Client: The target is a bacteriocin immunity protein from Streptococcus: MPQSKNEQDKKVLSVVQELSQLLIGYKYDEAWGKAGELSGLLKNTESLTLPSYMLDMLKQHLKSYYYQQEQVNKSHKAQLAIGHKLEDFQ
The starting binder is a nanobody, numbered sequentially: EVQLVESGGGLVQPGGSLTLSCAASGSIFYLLIMAWYRQAPGKKRELVAGITFFGFTTYMDSVKGRFTISRDNAKNSVYLQMNSLRAEDTAVYYCAALGFGPPFRRYWGQGTLVTVSS

Predicted starting complex, target first:
């Protein structure tokens, strides 16, 4: 696997940019999947040179992603993204 | 919670410039993405520009090269520099804030009116 620090940093930033565009465009199903991709990239940060405050902020955002995904899997397997139902009581 | 207050709107002649400001207060969690939308009378609200906490920007095609979005993370503020204004830029401009994590909630300001008229 090609694991240069610049390449891994660029991949993280690209996924963040894509996720941001999806959220701005109200594409919550795709945003949910992209957030999962970002979470996978952040499981091992040894190859990343992004500032630690950025990594910490991204990880804090994604902790709720993992928790919400786990609750959806336990309740039922609706591929209904939680984002489609965001107007439900939060 | 996030609260957003826009300012800087007004009346300007075609070709003129304005700077819109949006001051945000509340949880930094919701400030990862900030954006400007606009709504002209009788039209749907549309994205104008967006910026992430990390500085990534996006623009609708009709404003590229004329508008610049920027943010000051220390002040939790976002700005829209609008140059070469045209009559079709007339709208109420809204600041918005979005987070990455579920729930994907979008917070809105109350809007600031920009009128471009001779």
């Amino acid at each position: 696997m090609p694991q240069s620090k610049n390449e891994q940093d660029k991949k993280v930033l690209s996924v963040v940019q894509e996720l941001s565009q999806l959220l701005i465009g109200y594409k919550y199903d795709e945003a949910w999947g992209k957030a999962g991709e970002l979470s996978g990239l952040l499981k091992n940060t040894e190859s990343l040179t992004l500032p630690s405050y950025m990594l910490d902020m991204l990880k804090q955002h994604l902790k709720s992603y993992y928790y919400q995904q786990e609750q959806v899997n336990k309740s039922h397997k609706a591929q209904l993204a939680i984002g489609h139902k965001l107007e439900d009581f939060q | 919670e996030v609260q957003l207050v826009e300012s800087g709107g007004g009346l300007v002649q075609p070709g003129g410039s304005l700077t819109l400001s949006c001051a945000a207060s509340g949880s930094i969690f919701y400030l990862l993405i900030m954006a400007w939308y606009r709504q002209a009378p009788g039209k749907k609200r549309e994205l104008v520009a967006g910026i992430t906490f990390f500085g990534f920007t996006t623009y609708m095609d009709s404003v590229k090269g004329r508008f610049t979005i920027s943010r000051d993370n220390a002040k939790n503020s976002v700005y829209l520099q609008m140059n070469s204004l045209r009559a079709e830029d007339t709208a109420v401009y809204y600041c918005a804030a979005l987070g990455f994590g579920p729930p994907f909630r979008r917070y809105w300001g109350q809007g600031t009116l920009v009128t471009v008229s001779s």

Consultant: All structures and outcomes here are computed predictions, untested by experiment.

Client: I'm tempted to drop the binder mutant Leu32Tyr/Phe100Leu/Arg106Phe. Would I miss a better binder?

Consultant: No, drop it; predicted binding declines, so the starting design remains our reference. There, Phe100 lies against target Val16, Leu19, Ser20, Leu23, Leu58 and His61, and Leu32 against target Met57 and His61. Leucine may underfill that largely hydrophobic site, but the mutant has no reliable pose.

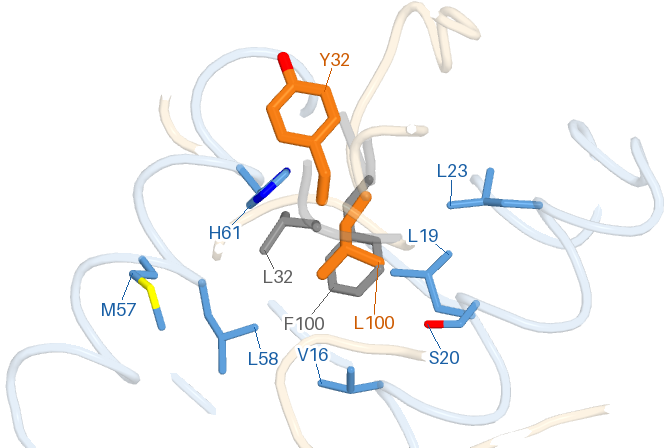
Phe100Leu and Leu32Tyr near target Leu23, Met57 and His61, with old side chains gray, new ones orange and target residues blue. Throughout, dashed lines are the polar contacts of just the one model drawn; the text follows the consensus of the predictions, so the two can differ.

Client: Is Phe53Tyr/Phe100Leu/Arg106Phe predicted to improve on the reference?

Consultant: No, it's a predicted step backward. Phe53, which touches target Tyr53 and Met57, gains a hydroxyl, with uncertain new contacts. Suspicion falls on the substitutions shared with the previous mutant, though neither is isolated.

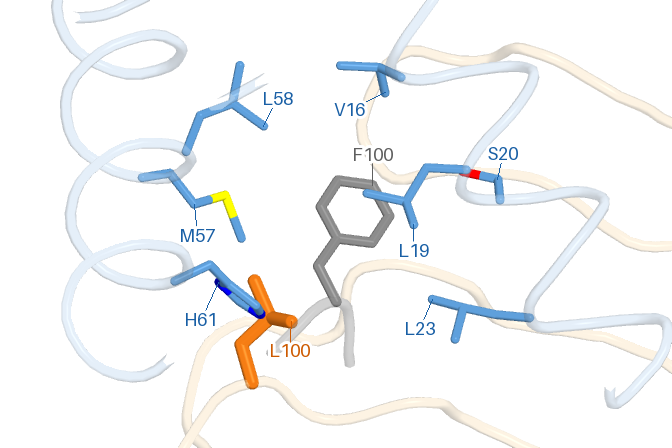
Phe100Leu, overlaid on the reference pose, near target Val16, Leu19 and Leu58.

Client: With Phe56Tyr/Phe100Ser/Phe104Met, does the binder become less sticky?

Consultant: Yes, less sticky in the model, with no dependable pose. Phe56 originally meets target Leu13, Val16 and Gln17, and Phe104 target Leu23, Tyr28, Ala31 and Trp32. Removing both rings from the CDR3 loop plausibly sacrifices hydrophobic burial.

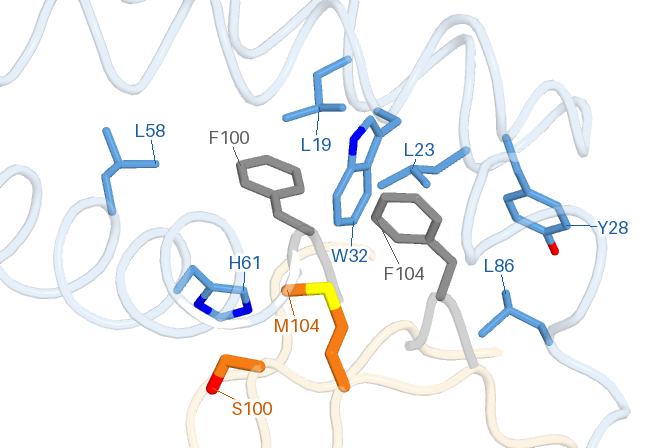
Phe104Met and Phe100Ser, overlaid on the reference pose, near target Leu23, Tyr28 and Trp32.

Client: Claim: Phe29Leu/Phe54Ala/Arg106Leu and the reference bind about equally. True or false?

Consultant: False; the mutant is predicted to bind worse, and its placement is unclear. Phe29 originally contacts target His61. Alanine probably cannot replace Phe54 against target Val16, Met54 and Leu58, and leucine's side chain cannot supply Arg106's hydrogen bonds to target Tyr26 and the Leu23 backbone.

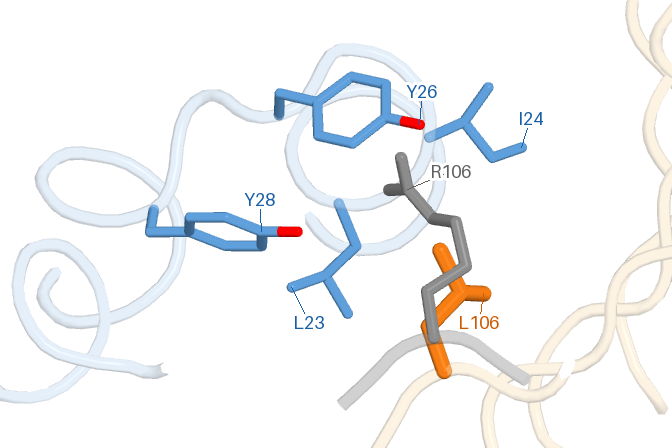
Arg106Leu, overlaid on the reference pose, near target Leu23 and Tyr26.

Client: Would dropping Thr52Asn/Phe56Gln/Arg106Phe mean missing a better binder?

Consultant: Yes, keep it; it's predicted to bind better and becomes the reference. Thr52 only grazes target Ser20, whereas Asn52 hydrogen-bonds to it. Gln56 trades some ring packing for hydrogen bonds to the target backbone at Leu13 and Gln17. Phe106 gives up arginine's hydrogen bonds but rests on target Leu23. Amides seem to suit the polar groups of this target helix, though the credit can't be divided.

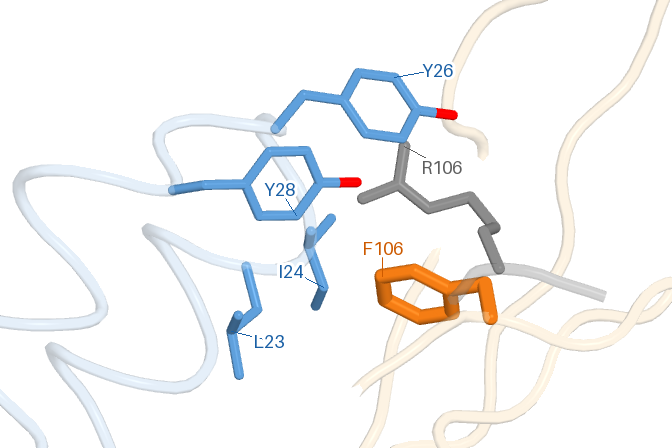
Arg106Phe near target Leu23, Ile24 and Tyr26.

Client: Is Tyr30Ser/Leu31Ser/Pro103Thr an improvement on that reference?

Consultant: No, it's predicted to be roughly equal, so the reference stays. Ser30 loses tyrosine's contact with target Met57, Ser31 brushes target His61, and position 103 still only skims target Gln68. Elsewhere, binder Phe53 gains packing while Ile33 loses some, which may balance out.

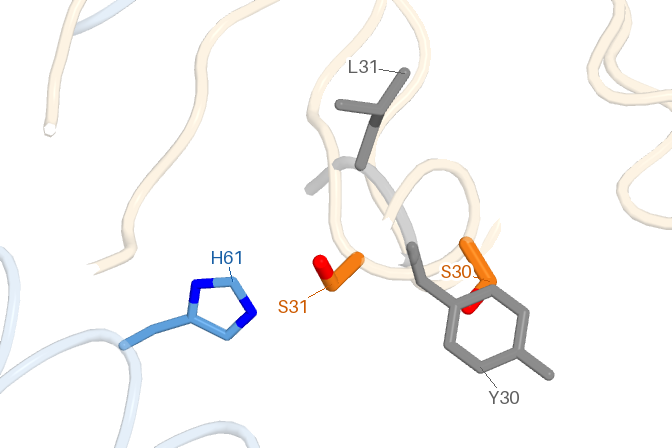
Tyr30Ser and Leu31Ser near target His61, with the reference overlaid on the new pose.

Client: Does Ile28Asn/Gly101Leu/Pro103Thr make the binder less sticky?

Consultant: No, it's modelled as stickier and becomes the reference. Gly101 hardly reaches the target, whereas Leu101 packs against target His61 and Tyr65. Neither Asn28 nor Thr103 makes a lasting contact, so the added hydrophobic side chain is the likeliest explanation. However, the pose also shifts, bringing binder Leu31 onto target Met57.

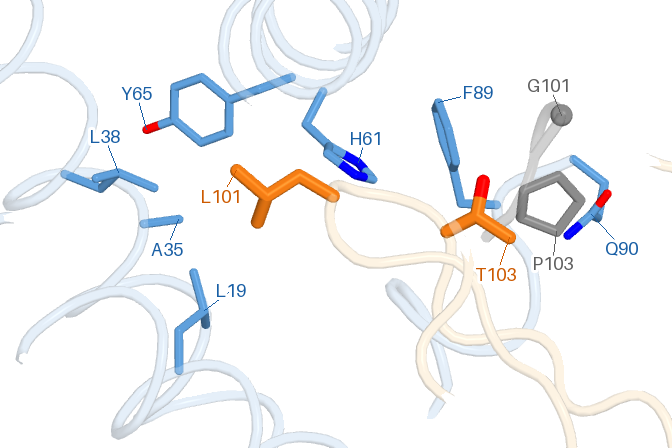
Gly101Leu and Pro103Thr near target His61 and Tyr65, with the reference overlaid on the new pose.

Client: Claim: Leu31Ser/Leu32Met/Leu101Phe binds about as well as the reference. True or false?

Consultant: False; predicted binding improves, making this the reference. Ser31 exchanges leucine's packing on target Met57 and His61 for a backbone hydrogen bond to that histidine, while position 32 stays disengaged. Phe101 covers target Gln60, His61 and Ser64 instead of His61 and Tyr65, perhaps because a flat ring fits that helix face. Binder Phe100 also leaves target Leu19 and Leu23, gaining packing and a backbone hydrogen bond with target Ser64.

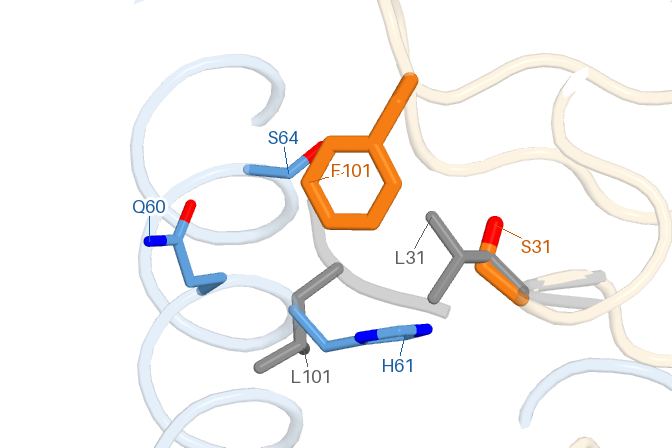
Leu101Phe and Leu31Ser near target Gln60, His61 and Ser64, with the reference overlaid on the new pose.

Client: If I drop Thr58Leu/Phe100Gln/Thr103His, do I miss a better binder?

Consultant: No, drop it; computed binding declines. Leu58 adds contact with target Ile24, and His103 finds no steady partner. Gln100 hydrogen-bonds to target His61 but loses target Ser64, while binder Phe101 slips off target Gln60 and His61. The new contacts apparently don't repay the disturbed packing.

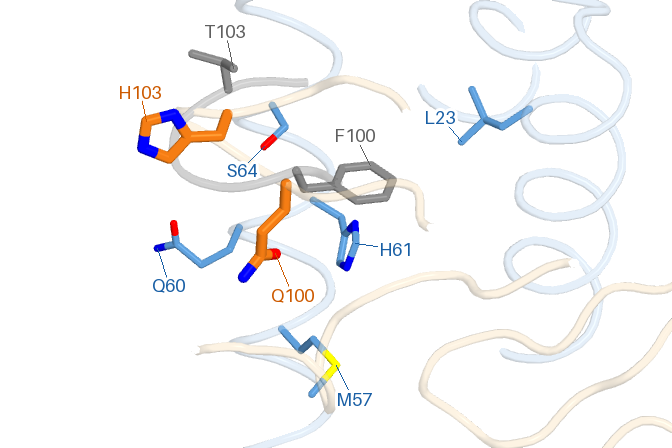
Phe100Gln and Thr103His near target Gln60, His61 and Ser64.

Client: Does Asn52Gln/Phe101Tyr/Phe106Leu improve on the reference?

Consultant: No, it's a large predicted step backward, without a trustworthy pose. The longer glutamine may spoil Asn52's hydrogen bond to target Ser20. Alternatively, the hydroxyl added at 101 may fit poorly, or leucine may not replace Phe106's ring against target Tyr26.

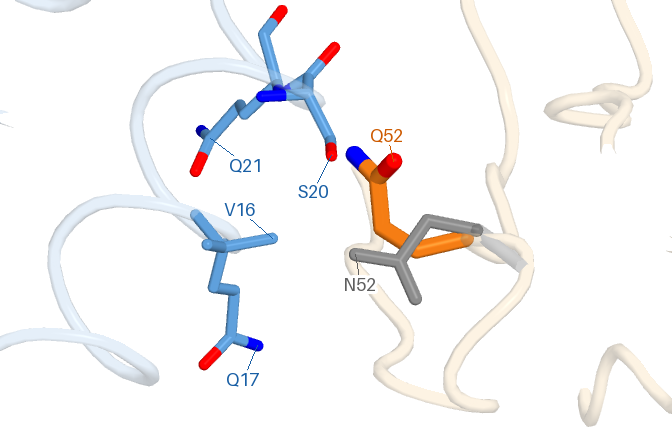
Asn52Gln, overlaid on the reference pose, near target Gln17, Ser20 and Gln21.

Client: Is the binder less sticky with Ser31Leu/Thr58Asn/Phe100Asn?

Consultant: Yes, it's expected to be less sticky. Leu31 keeps the backbone bond to target His61 and adds target Met57, while position 58 still meets target Gln21. The smaller, polar Asn100 loses both packing and hydrogen bonding with target Ser64, which seems the likelier cost.

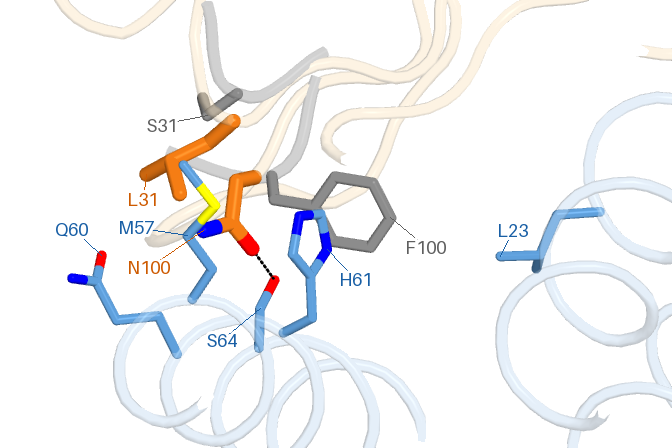
Phe100Asn and Ser31Leu near target Met57, His61 and Ser64.

Client: Claim: Asn52Thr/Phe53Ile/Thr57Leu and the reference bind about equally. True or false?

Consultant: False; predicted binding is far worse, and the mutant can't be placed reliably. Isoleucine may not span Phe53's site on target Val16, Met57, Leu58 and His61, and threonine at 52 probably forfeits the bond to target Ser20. Thr57 bonds to target Gln17 through its backbone, so leucine's effect there is unclear.

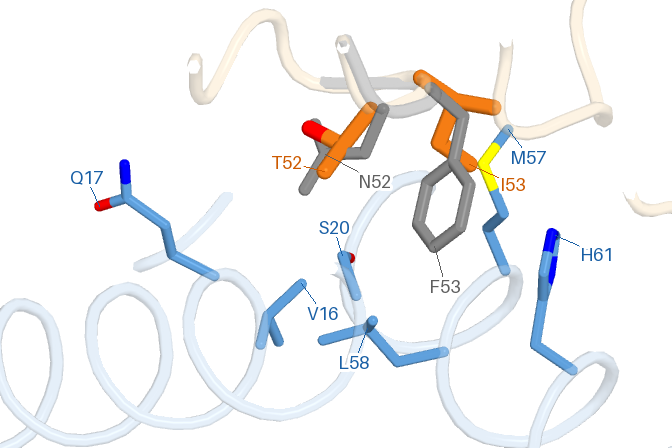
Phe53Ile and Asn52Thr, overlaid on the reference pose, near target Val16, Ser20 and Met57.

Client: I'm tempted to drop Gly50Asp/Phe100Tyr/Phe106Pro. Would I lose a better binder?

Consultant: No, drop it; predicted binding falls sharply. Asp50 and Tyr100 gain hydrogen bonds to target Gln21 and Ser20 respectively, but the pose shifts. Pro106 loses target Tyr26, and binder framework residues Tyr37 and Leu47 lose their hold on the target's Ile24 and Tyr26 patch. Those losses seem to outweigh the new bonds.

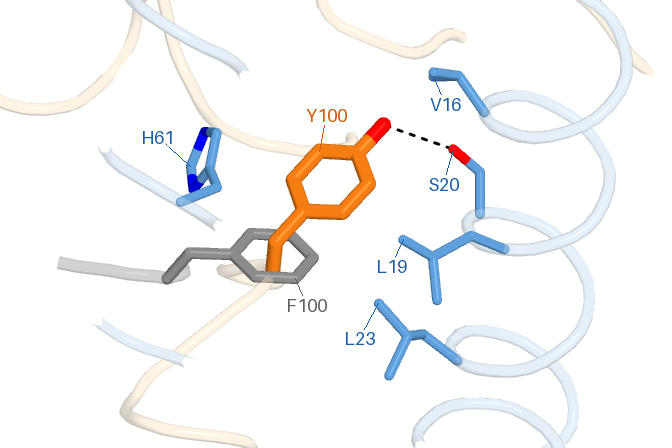
Phe100Tyr near target Leu19, Ser20 and Leu23, with the reference overlaid on the new pose.

Client: Is Phe100Leu/Phe101Leu/Phe104Ile an improvement?

Consultant: No, a step backward in the predictions. Positions 100 and 101 stop packing against target Ser64, and 104 leaves target Leu23. Binder Pro102 and Ile104 gain backbone hydrogen bonds, but the smaller aliphatic side chains probably cover the surface less well than rings.

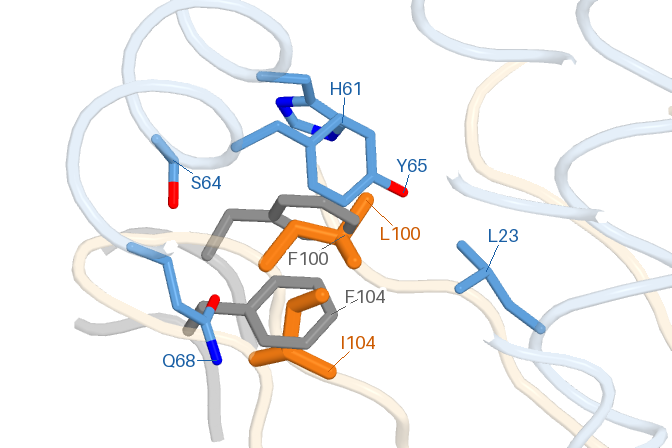
Phe104Ile and Phe100Leu near target Leu23, Ser64 and Gln68.

Client: Does Ser31Asn/Phe53Trp/Phe100His make the binder less sticky?

Consultant: Yes, far less sticky in the model. Trp53 gains a hydrogen bond to target His61 but loses target Leu58. Asn31 lacks the backbone bond to target His61, and His100 loses target Ser64. Binder Phe54 and Phe101 also shed contacts, suggesting that the substitutions unsettle their neighbours.

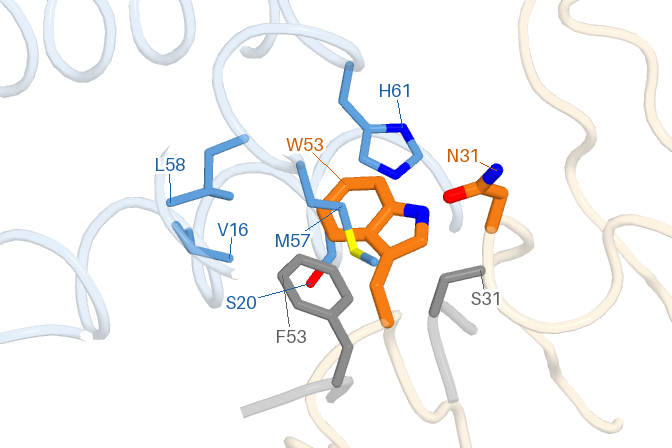
Phe53Trp and Ser31Asn near target Met57, Leu58 and His61.

Client: Claim: Tyr30Met/Phe100Leu/Phe104Leu roughly matches the reference. True or false?

Consultant: False; it's predicted to bind worse. Met30 loses target Met57, Leu100 loses target Ser64, and Leu104 trades target Tyr65 and Gln68 for Tyr28. Each ring removed means less contact along the same helical stretch, a plausible cause.

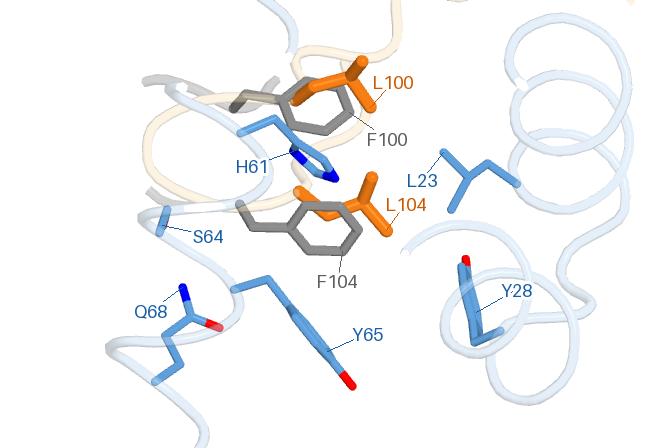
Phe104Leu and Phe100Leu near target Tyr28, Ser64 and Tyr65.

Client: Would dropping Ile33Val/Phe101Arg/Phe104Asn cost me a better binder?

Consultant: No, drop it; computed binding declines steeply. The shorter Val33 scarcely reaches target Ser20 and Ile24. Arg101 abandons target Gln60, His61 and Ser64, and Asn104 loses target Leu23, Tyr65 and Gln68. Charged or polar side chains appear to be poor substitutes for these rings.

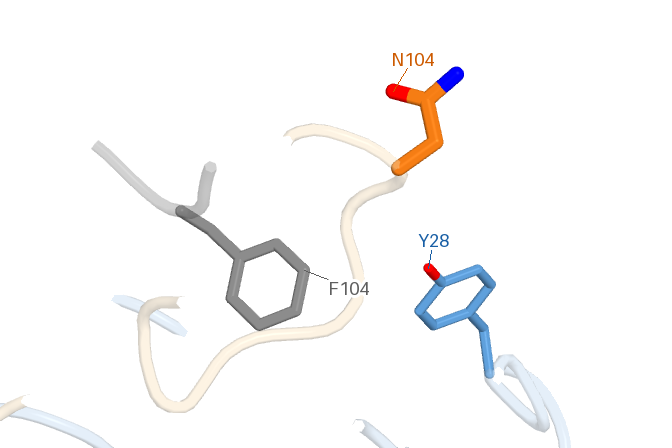
Phe104Asn near target Tyr28, with the reference overlaid on the new pose.

Client: Does Ser31Asn/Phe100Leu/Phe101Gly improve on the reference?

Consultant: No, it's a predicted step backward. Asn31 loses the backbone bond to target His61, while Leu100 touches only that histidine. Gly101 has no side chain to cover target Gln60 and His61, and may also loosen the loop.

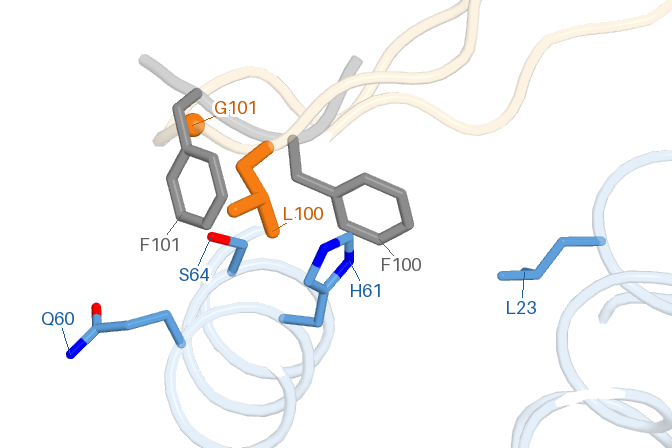
Phe100Leu and Phe101Gly near target Gln60, His61 and Ser64.

Client: Which design is best overall?

Consultant: The one carrying Ile28Asn, Leu31Ser, Leu32Met, Thr52Asn, Phe56Gln, Gly101Phe, Pro103Thr and Arg106Phe. Its interface is confidently modelled, and its predicted binding is far better than the starting design's: EVQLVESGGGLVQPGGSLTLSCAASGSNFYSMIMAWYRQAPGKKRELVAGINFFGQTTYMDSVKGRFTISRDNAKNSVYLQMNSLRAEDTAVYYCAALGFFPTFRFYWGQGTLVTVSS

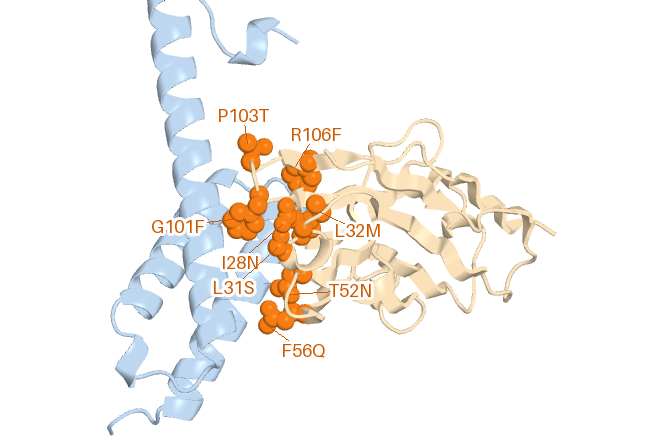
The final complex, with the target pale blue, the binder pale orange and side chains changed from the start as orange spheres.

Client: So what does this target want from a binder?

Consultant: The predictions favor phenylalanines spread across its helices. Binder Phe53 and Phe54 cover the hydrophobic patch around target Val16 and Leu58, Phe100 and Phe101 cover target His61 and Ser64, and Phe104 bridges target Leu23, Tyr65 and Gln68.

They also favor well-placed polar groups: Asn52 for target Ser20, Gln56 for the target backbone at Leu13 and Gln17, and the backbone of binder position 31 for target His61. Binder Ile33, Tyr37, Leu47 and Phe106 supply packing around target Ile24 and Tyr26.

They disfavor shrinking the central rings or making them polar, even for an extra hydrogen bond; every mutant replacing Phe100 fares worse. Because the substitutions come in groups, each position's preference remains an inference.